The starting design is a 72-residue minibinder that lays two helices across the strands and loops of a bacterial acyltransferase. Every structure and outcome here is a model-based prediction, untested by experiment.

Target sequence: MFLGRNVTILNKSNFVLGKNVTIESYTILDGYASQKIFLGDNAKIGSFSKLLSTSHFSKLGVGLKMGNNSAIGDYTHFGAPGGIEIGDNVIMGSYISFHSENHNFLDPSKLIREQGVTSRGIKLGNNIWVGAKVTFLDGCEVGNNSVVAAGAVVNGVYPDNSVIGGVPAKVIKTIS

Starting binder: SSSSSRALSSAALEESMREIREQRDEFFADMDRSESSGSSAEAREARRREYRENFDRAQRMFQEALEELRRQ

A model of the two together, with the target as the first chain:
């Protein structure tokens, strides 16, 4: 395992790391989560990134699983209360954010803070390329062998072999 | 959709293809620096092929989508 300068890993016993994992400088990974945090073989997390799966200590969030040979660039936010699953061979640029929780708002007789949250999680398949400045919202799923264009806001469920882009993201083209 | 939506999508696709080229170079440079660990030469070469195939496929997918948008 390679750790950059000033890497902080909290709750280390909840991490399961493969071989040759790289965590770059100034990244903070908090393992406080209901499931083990998995980082596969040759996985890489860029500098100035943060993993936080909570909720306050009264609400234990799900956490992160990241497969083999997957790599995410600098300045990435992993908000993992609903869980983030990233498959194998997923390569992402910098400034990625994951928000695996939504506030409920469907009851107009209550304030938003009074209606709780839903946390469905985020699921990315295998062999995916993700451009810089992409935002993944709770409940989204991206199928295998897909690409996500830079700057997209990903909020849906997208099939395998898709080119996905825009705000909100749509399938631009399906290949093969 | 609209001309503005197509223009924004095209710019994002072009940016993404540029990013793939830059990332590919960085990935192979990083692999060269970090491969003092217990991986066999065969395992390293297989990872290099897999990464190359994935970067090339991603580039082709973006290029095909860009060409389709430009026909519209």
């Amino acid at each position: 395992m390679f750790l950059g300068r000033n890497v902080t890993i909290l709750n280390k016993s909840n991490f399961v790391l493969g071989k040759n994992v790289t965590i770059e400088s100034y990244t903070i990974l908090d393992g406080y989560a209901s499931q083990k945090i998995f980082l596969g073989d040759n996985a890489k997390i860029g500098s100035f990134s943060k993993l936080l799966s909570t909720s306050h200590f009264s609400k234990l969030g799900v956490g992160l699983k990241m497969g083999n040979n997957s790599a995410i660039g600098d300045y990435t936010h992993f908000g993992a209360p609903g869980g983030i699953e990233i498959g194998d061979n997923v390569i992402m640029g910098s400034y990625i954010s994951f928000h695996s929780e939504n506030h409920n708002f469907l009851d107009p007789s209550k304030l938003i803070r009074e209606q709780g949250v839903t946390s469905r999680g985020i699921k990315l398949g295998n062999n995916i390329w993700v451009g810089a400045k992409v935002t993944f919202l709770d409940g989204c799923e991206v199928g295998n062998n897909s690409v996500v264009a830079a700057g997209a806001v990903v909020n849906g469920v997208y099939p395998d072999n898709s080119v996905i882009g825009g705000v909100p993201a749509k399938v631009i083209k399906t290949i093969s | 959709s609209s001309s503005s939506s197509r223009a924004l999508s095209s710019a994002a696709l072009e940016e993404s293809m540029r990013e793939i080229r830059e990332q590919r170079d960085e990935f192979f440079a990083d692999m060269d620096r970090s491969e003092s660990s217990g991986s066999s030469a065969e395992a390293r070469e297989a990872r290099r092929r897999e990464y190359r195939e994935n970067f090339d496929r991603a580039q082709r997918m973006f290029q095909e989508a860009l060409e389709e948008l430009r026909r519209q």

The binder's Ile20, Gln23, Phe55, Ala58 and Phe62 gather around target Trp129. Toward one end, binder Phe27 and Tyr51 cover target Ile91, and binder Asp30 forms a salt bridge with target Lys44. Toward the other, binder Met61 lies against target Val147, Val163 and Ile175.

Does Q23H+E35P reduce the binder's predicted affinity for the target? No, it raises it. In the first helix, Gln23 hydrogen-bonds to target Trp129. Histidine gives up that bond, but its flat ring rests against both Trp129 and target Ile91. Nearby, binder Asn54 gains a hydrogen bond to target Asn127. Loop position 35 makes no lasting contact as either residue, so histidine is the likelier contributor, though the two are not separated. This mutant becomes the best design so far.

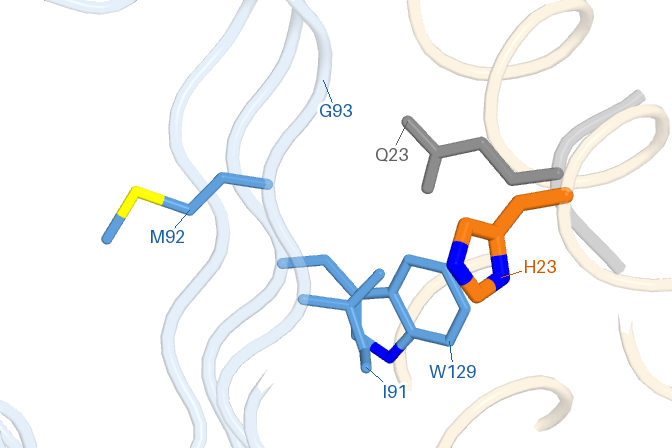
Q23H beside target Ile91 and Trp129, with the old side chain gray, the new one orange and target residues blue. Here and below, any dashes link polar atoms that lie close in one sampled model; some don't hold up in repeat predictions, and the text doesn't count them.

Which direction does predicted binding move with E19I+M61F? Sharply downward, with no reliable bound structure. Binder Glu19 hydrogen-bonds to the backbone of target Ala132, which an isoleucine side chain cannot do. Met61, in the second helix, fits among target Val147, Val163 and Ile175, where a rigid ring may not follow methionine's flexible path. Either mutation could be responsible.

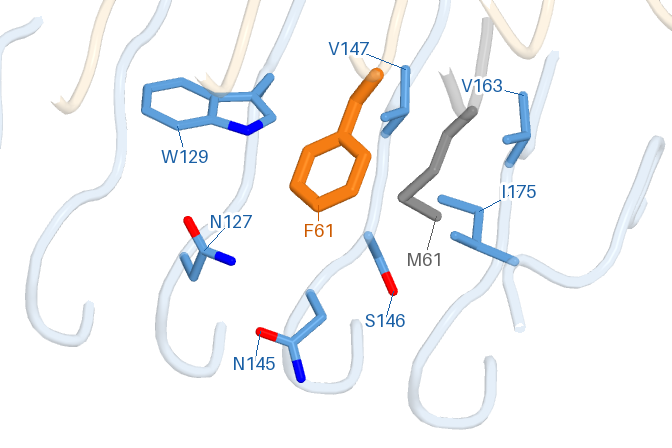
M61F with target Val147, Val163 and Ile175.

Is the binder predicted to be worse after L8A+E19V+I20L+E68D than the best design so far? Yes, it is expected to bind worse. Val19 loses the hydrogen bond to target Ala132 and only grazes the surface, a possible cause. Binder Leu20 keeps isoleucine's contact with target Trp129, Asp68 gains a salt bridge to target Lys173, and position 8 stays clear of the interface.

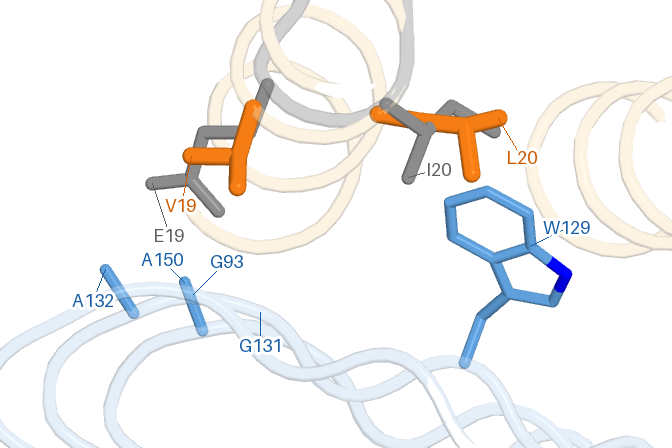
E19V+I20L near target Gly93, Trp129 and Ala132.

Does S16G+A65L reduce predicted affinity? Yes, severely, and no convincing complex emerges. Glycine removes the serine that hydrogen-bonds to the backbone of target Ala150, and it tends to loosen helices. Binder Ala65 sits against target Val163, where leucine may be too bulky.

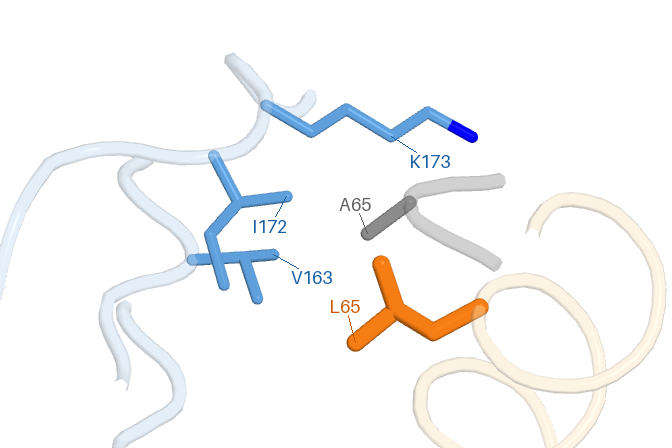
A65L with target Val163, Ile172 and Lys173.

Which way does predicted binding go with L13K+E19I+R47Y+Y51E? Far downward, leaving the binder's placement uncertain. Charges replace binder Leu13 and Tyr51, which touch the hydrophobic target residues Ile172 and Trp129, respectively. The mutant also gives up Glu19's hydrogen bond and swaps out Arg47, which rests on target Asn42. No single mutation can be blamed.

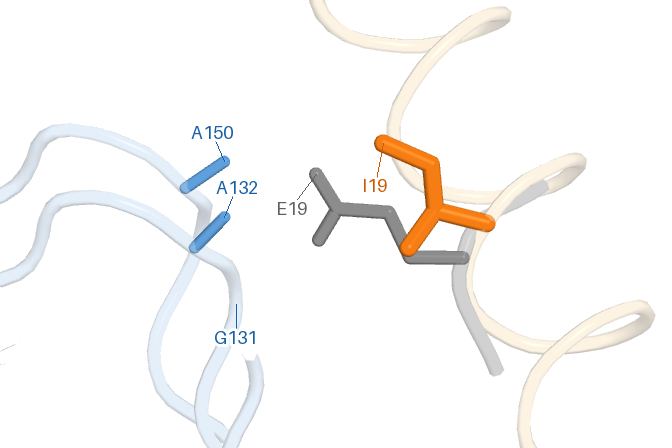
E19I overlaid on the earlier design, near target Gly131, Ala132 and Ala150.

Does A12Y+N54V make a worse predicted binder than the best design so far? No, it is modelled to bind better. Binder Ala12 scarcely reaches the target, whereas tyrosine lies against target Ala149, Gly165 and Gly166 and hydrogen-bonds to the backbone of Ala150 and Gly166. Such small residues leave room for a ring to approach the main chain.

In the second helix, Val54 trades asparagine's hydrogen bonds for packing against target Asn89 and Ile91. Binder His23 now hydrogen-bonds to target Trp129 and touches Met92, while binder Ser16 loses its hydrogen bond. Either mutation may contribute, and both are carried forward.

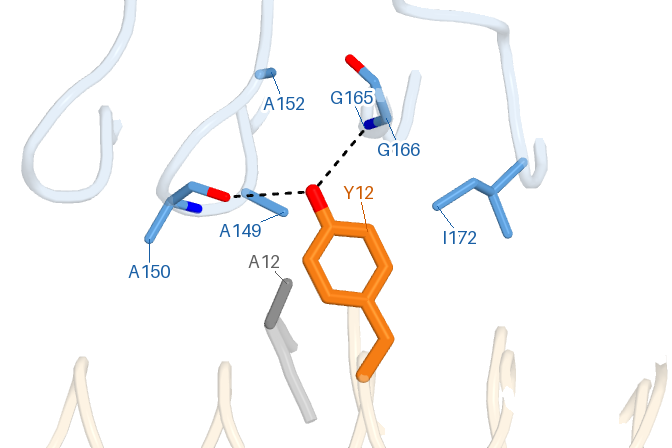
A12Y with target Ala149, Ala150, Gly165 and Gly166.

Does S39E+M61F lower the predicted affinity? Yes, drastically, with no dependable binding arrangement. Loop residue Ser39 hydrogen-bonds to target Asn20, while Met61 is nestled among target Val147, Val163 and Ile175. Phe61 has now accompanied collapse alongside different partners, suggesting that this site suits a flexible chain better than a ring.

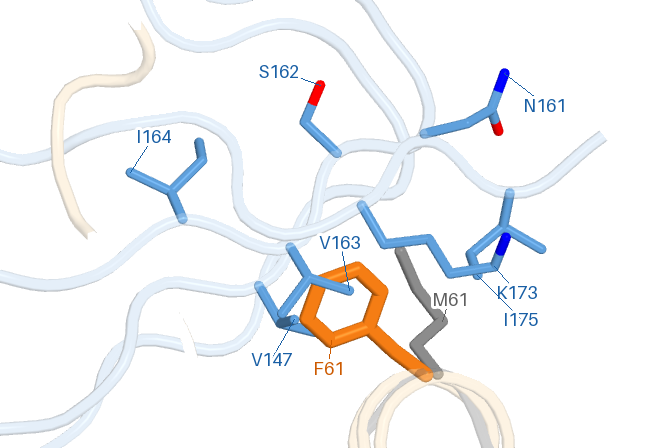
M61F overlaid on the earlier design, among target Val147, Val163 and Ile175.

Which direction does predicted binding move with S16N+I20L+S39E+F62L? Upward. Binder Ser16 has little contact, but the longer asparagine touches target Ala149 and restores the hydrogen bond to the Ala150 backbone, a plausible source of the gain. Leu20 stays on target Trp129. Leu62 keeps only target Val147 from phenylalanine's broader footprint, and Glu39 loses the bond to target Asn20. All four mutations are kept, and the tolerance of Glu39 points further toward Phe61 as the previous mutant's problem.

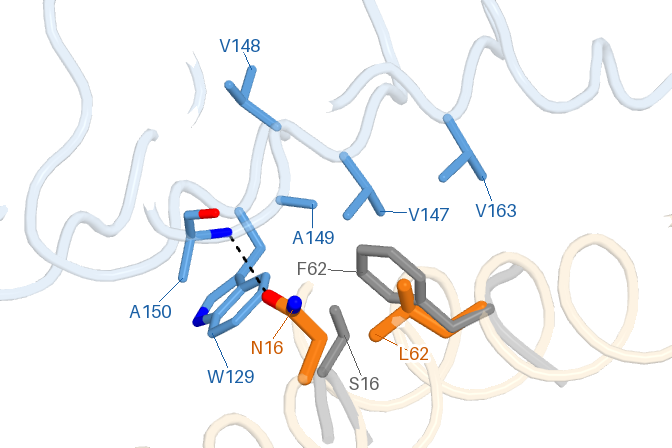
F62L+S16N with target Trp129, Val147, Ala149 and Ala150.

Is the binder expected to be worse after S34R+S37G than the best design so far? No, it is predicted to bind about the same. In the loop between the helices, Arg34 gains a salt bridge to target Glu24 but approaches the positive target Lys44, so attraction and repulsion may cancel. Gly37 loses serine's backbone hydrogen bond to target Asn20. Neither mutation is kept.

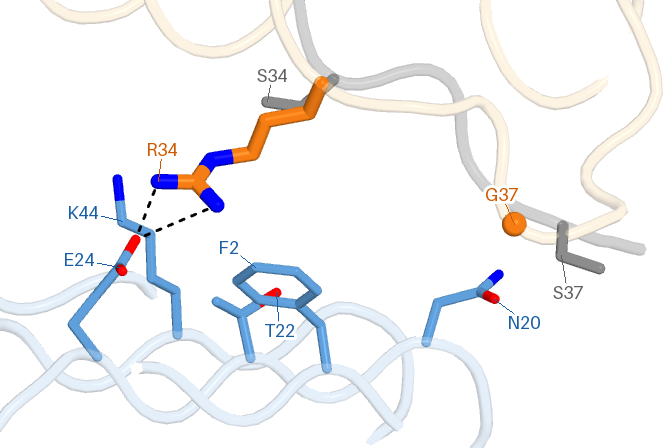
S34R+S37G near target Asn20, Glu24 and Lys44.

Does A41P+E64V reduce predicted affinity? No, it leaves it about as is, and the mutant is set aside. Position 41, at the start of the second helix, makes no steady contact before or after. Val64 keeps glutamate's contact with target Ile175 and adds Lys173, while binder Met61 slips off target Ser146.

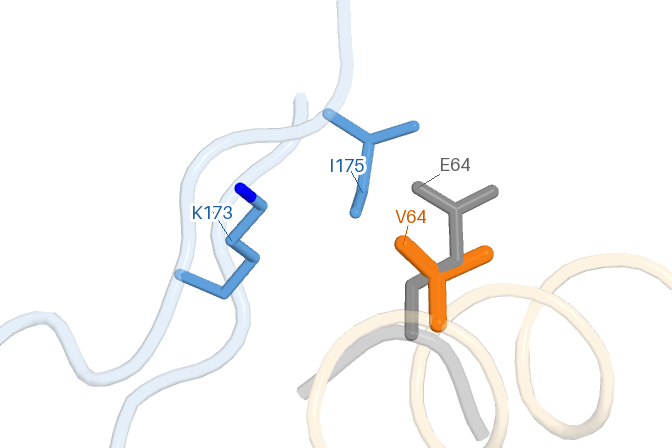
E64V beside target Lys173 and Ile175.

Where does predicted binding go with L13R+E50K+F55M+R57Y? Steeply downward. Binder Arg13 loses leucine's contact with target Ile172, and neighbouring Tyr12 and Asn16 both come away from target Ala149. Lys50 loses glutamate's hydrogen bond to target Asn89, and Tyr57 only brushes target Asn145, where arginine packs. Met55 preserves the contacts with target Ile91 and Trp129. Loosening of the first helix may explain part of the drop.

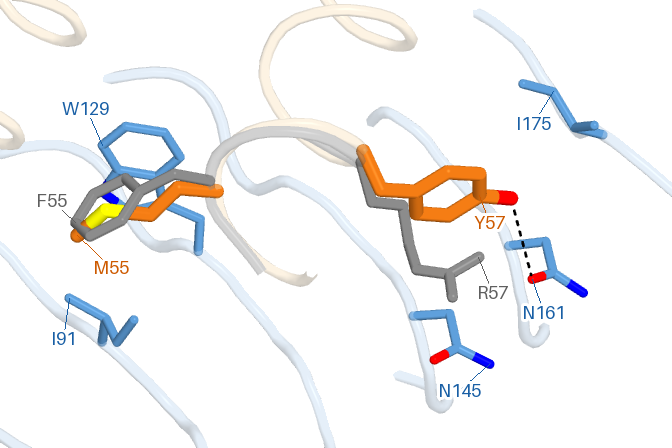
F55M+R57Y with target Ile91, Trp129 and Asn145.

Is the predicted binder worse after L13K+E19Q+E39G+A58L than the best design so far? Yes, much worse, with no trustworthy complex. Binder Glu19 and Glu39 have only glancing contacts to lose. The likelier causes are a charge replacing Leu13 against target Ile172, and leucine crowding the spot where Ala58 meets target Trp129.

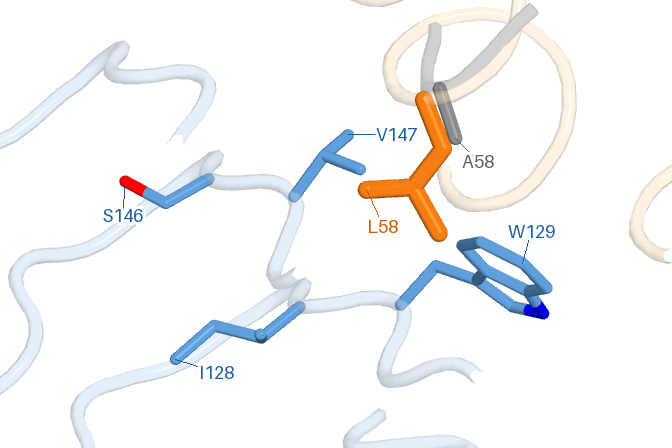
A58L overlaid on the earlier design, beside target Trp129 and Val147.

Does S5E+S34R weaken predicted affinity? No, it is essentially unchanged, and neither mutation is retained. Position 5, in the binder's tail, stays away from the target. Arg34 again sits between the attraction of target Glu24 and the repulsion of Lys44.

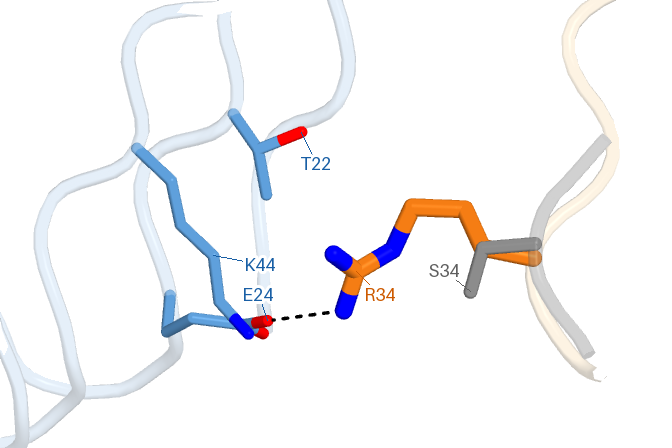
S34R with target Thr22, Glu24 and Lys44.

Which direction does predicted binding take with E19L+S34R? Neither; it stays roughly flat, so the best design so far stands. Leu19 skims target Trp129 and Ala150 much as glutamate does, suggesting that this design depends little on Glu19. Binder Arg34 remains near target Lys44, this time without a salt bridge.

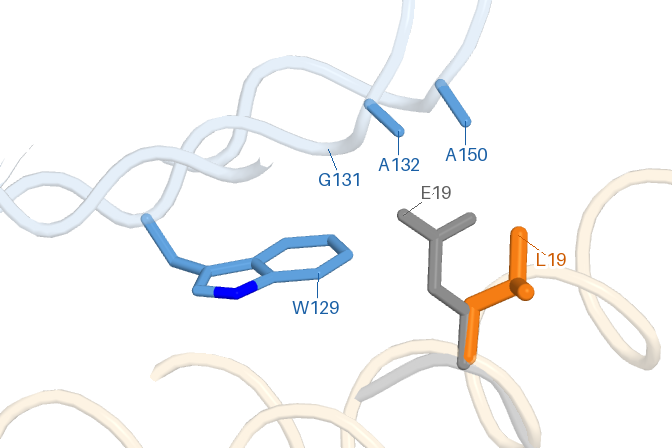
E19L near target Trp129, Ala132 and Ala150.

Does F27K+A58V give a worse binder than the best design so far? Yes, it is predicted to bind worse. Binder Phe27 covers target Ala71 and Ile91, a nonpolar patch that lysine hardly reaches. Val58 adds contact with target Val147, but binder Phe55 loses Trp129, perhaps displaced by the extra bulk. Either change could account for the decline.

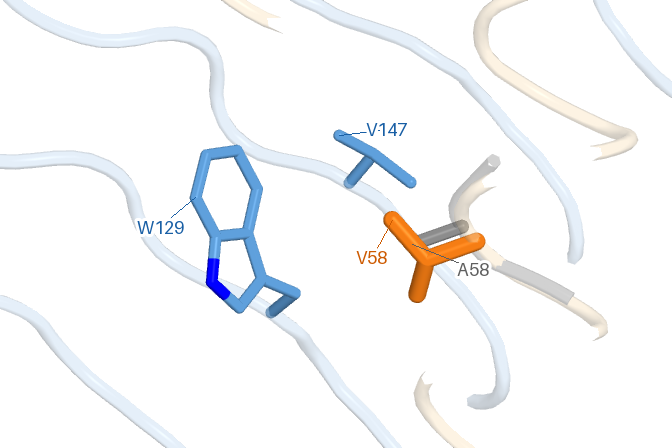
A58V against target Trp129 and Val147.

Does N16M+H23W reduce predicted affinity? Yes, greatly. Binder Met16 still touches target Ala149, but its side chain cannot replace asparagine's hydrogen bond to Ala150. Trp23 spreads over target Gly73, Met92 and Gly93 while losing histidine's bond to Trp129. The added hydrophobic surface apparently does not compensate for the lost polar contacts.

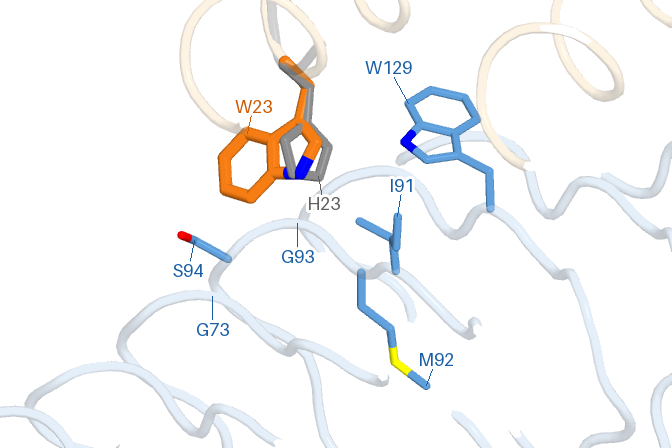
H23W with target Gly73, Met92, Gly93 and Trp129.

Which way does predicted binding move with R6L+L8M+L13E+E68M? Far downward, and no credible complex forms. Binder positions 6 and 8 have no steady contacts to lose, but Met68 cannot keep glutamate's salt bridge to target Lys173. Glu13 puts a charge where leucine meets target Ile172. Every mutant with a charge at position 13 fares badly, though each also carries other mutations.

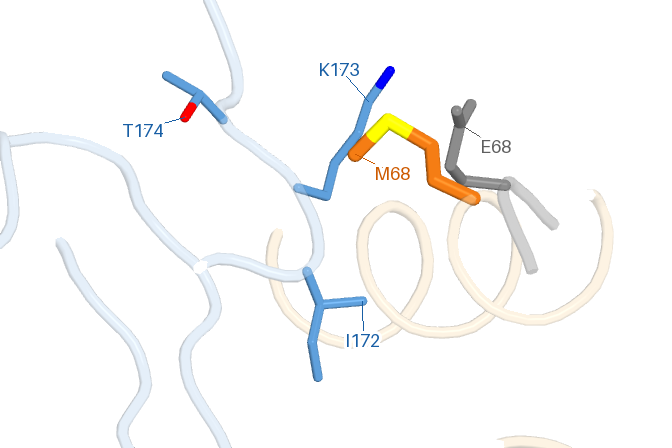
E68M overlaid on the earlier design, near target Ile172 and Lys173.

Is the binder predicted to be worse after S5D+A65E than the best design so far? Yes, much worse. Binder Ala65 rests on target Lys173, yet glutamate does not pair with that lysine. Instead the binder shifts, Glu65 hydrogen-bonds to target Tyr32, and binder Met61 loses target Ser146 and Ile175. Position 5 stays out of contact, so the likely cause is limited room at 65, consistent with the leucine result.

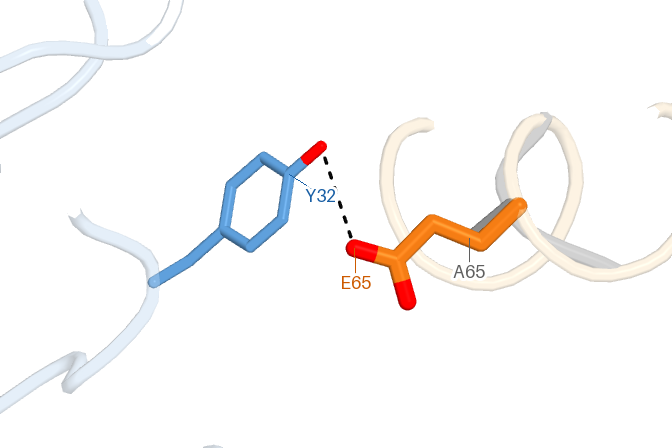
A65E with target Tyr32, the old and new binders superimposed.

The best design overall carries A12Y+S16N+I20L+Q23H+E35P+S39E+N54V+F62L. It has a confidently modelled interface and is predicted to bind far better than the start.

Final binder: SSSSSRALSSAYLEENMRELREHRDEFFADMDRSPSSGESAEAREARRREYREVFDRAQRMLQEALEELRRQ

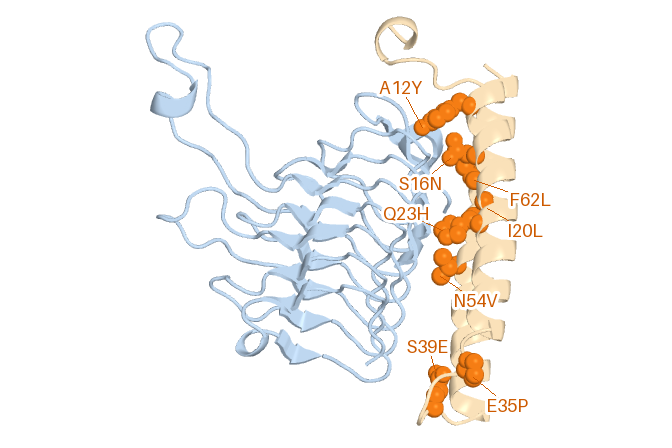
The final complex, with the target pale blue, the binder pale orange and side chains that differ from the start as orange spheres.

The predictions favor a hydrophobic center over target Trp129 and Ile91, built from binder Leu20, Phe27, Tyr51, Val54 and Phe55, with His23 hydrogen-bonding to the tryptophan. Around target Ala149 and Ala150, they favor side chains that both pack and bond to the backbone, as binder Tyr12 and Asn16 do. Binder Leu13 suits target Ile172, flexible Met61 suits the site lined by target Val147, Val163 and Ile175, and small alanines suit binder positions 58 and 65. At the edges, binder Asp30 and Glu68 pair with target Lys44 and Lys173.

Because mutations come in groups, these preferences are inferences. They argue against charges at binder positions 13 and 27, a ring at 61, extra bulk at 58 or 65, and trading the hydrogen bonds at 16 and 23 for larger hydrophobic groups. Adding charge at binder positions 5 or 34 brings no predicted benefit.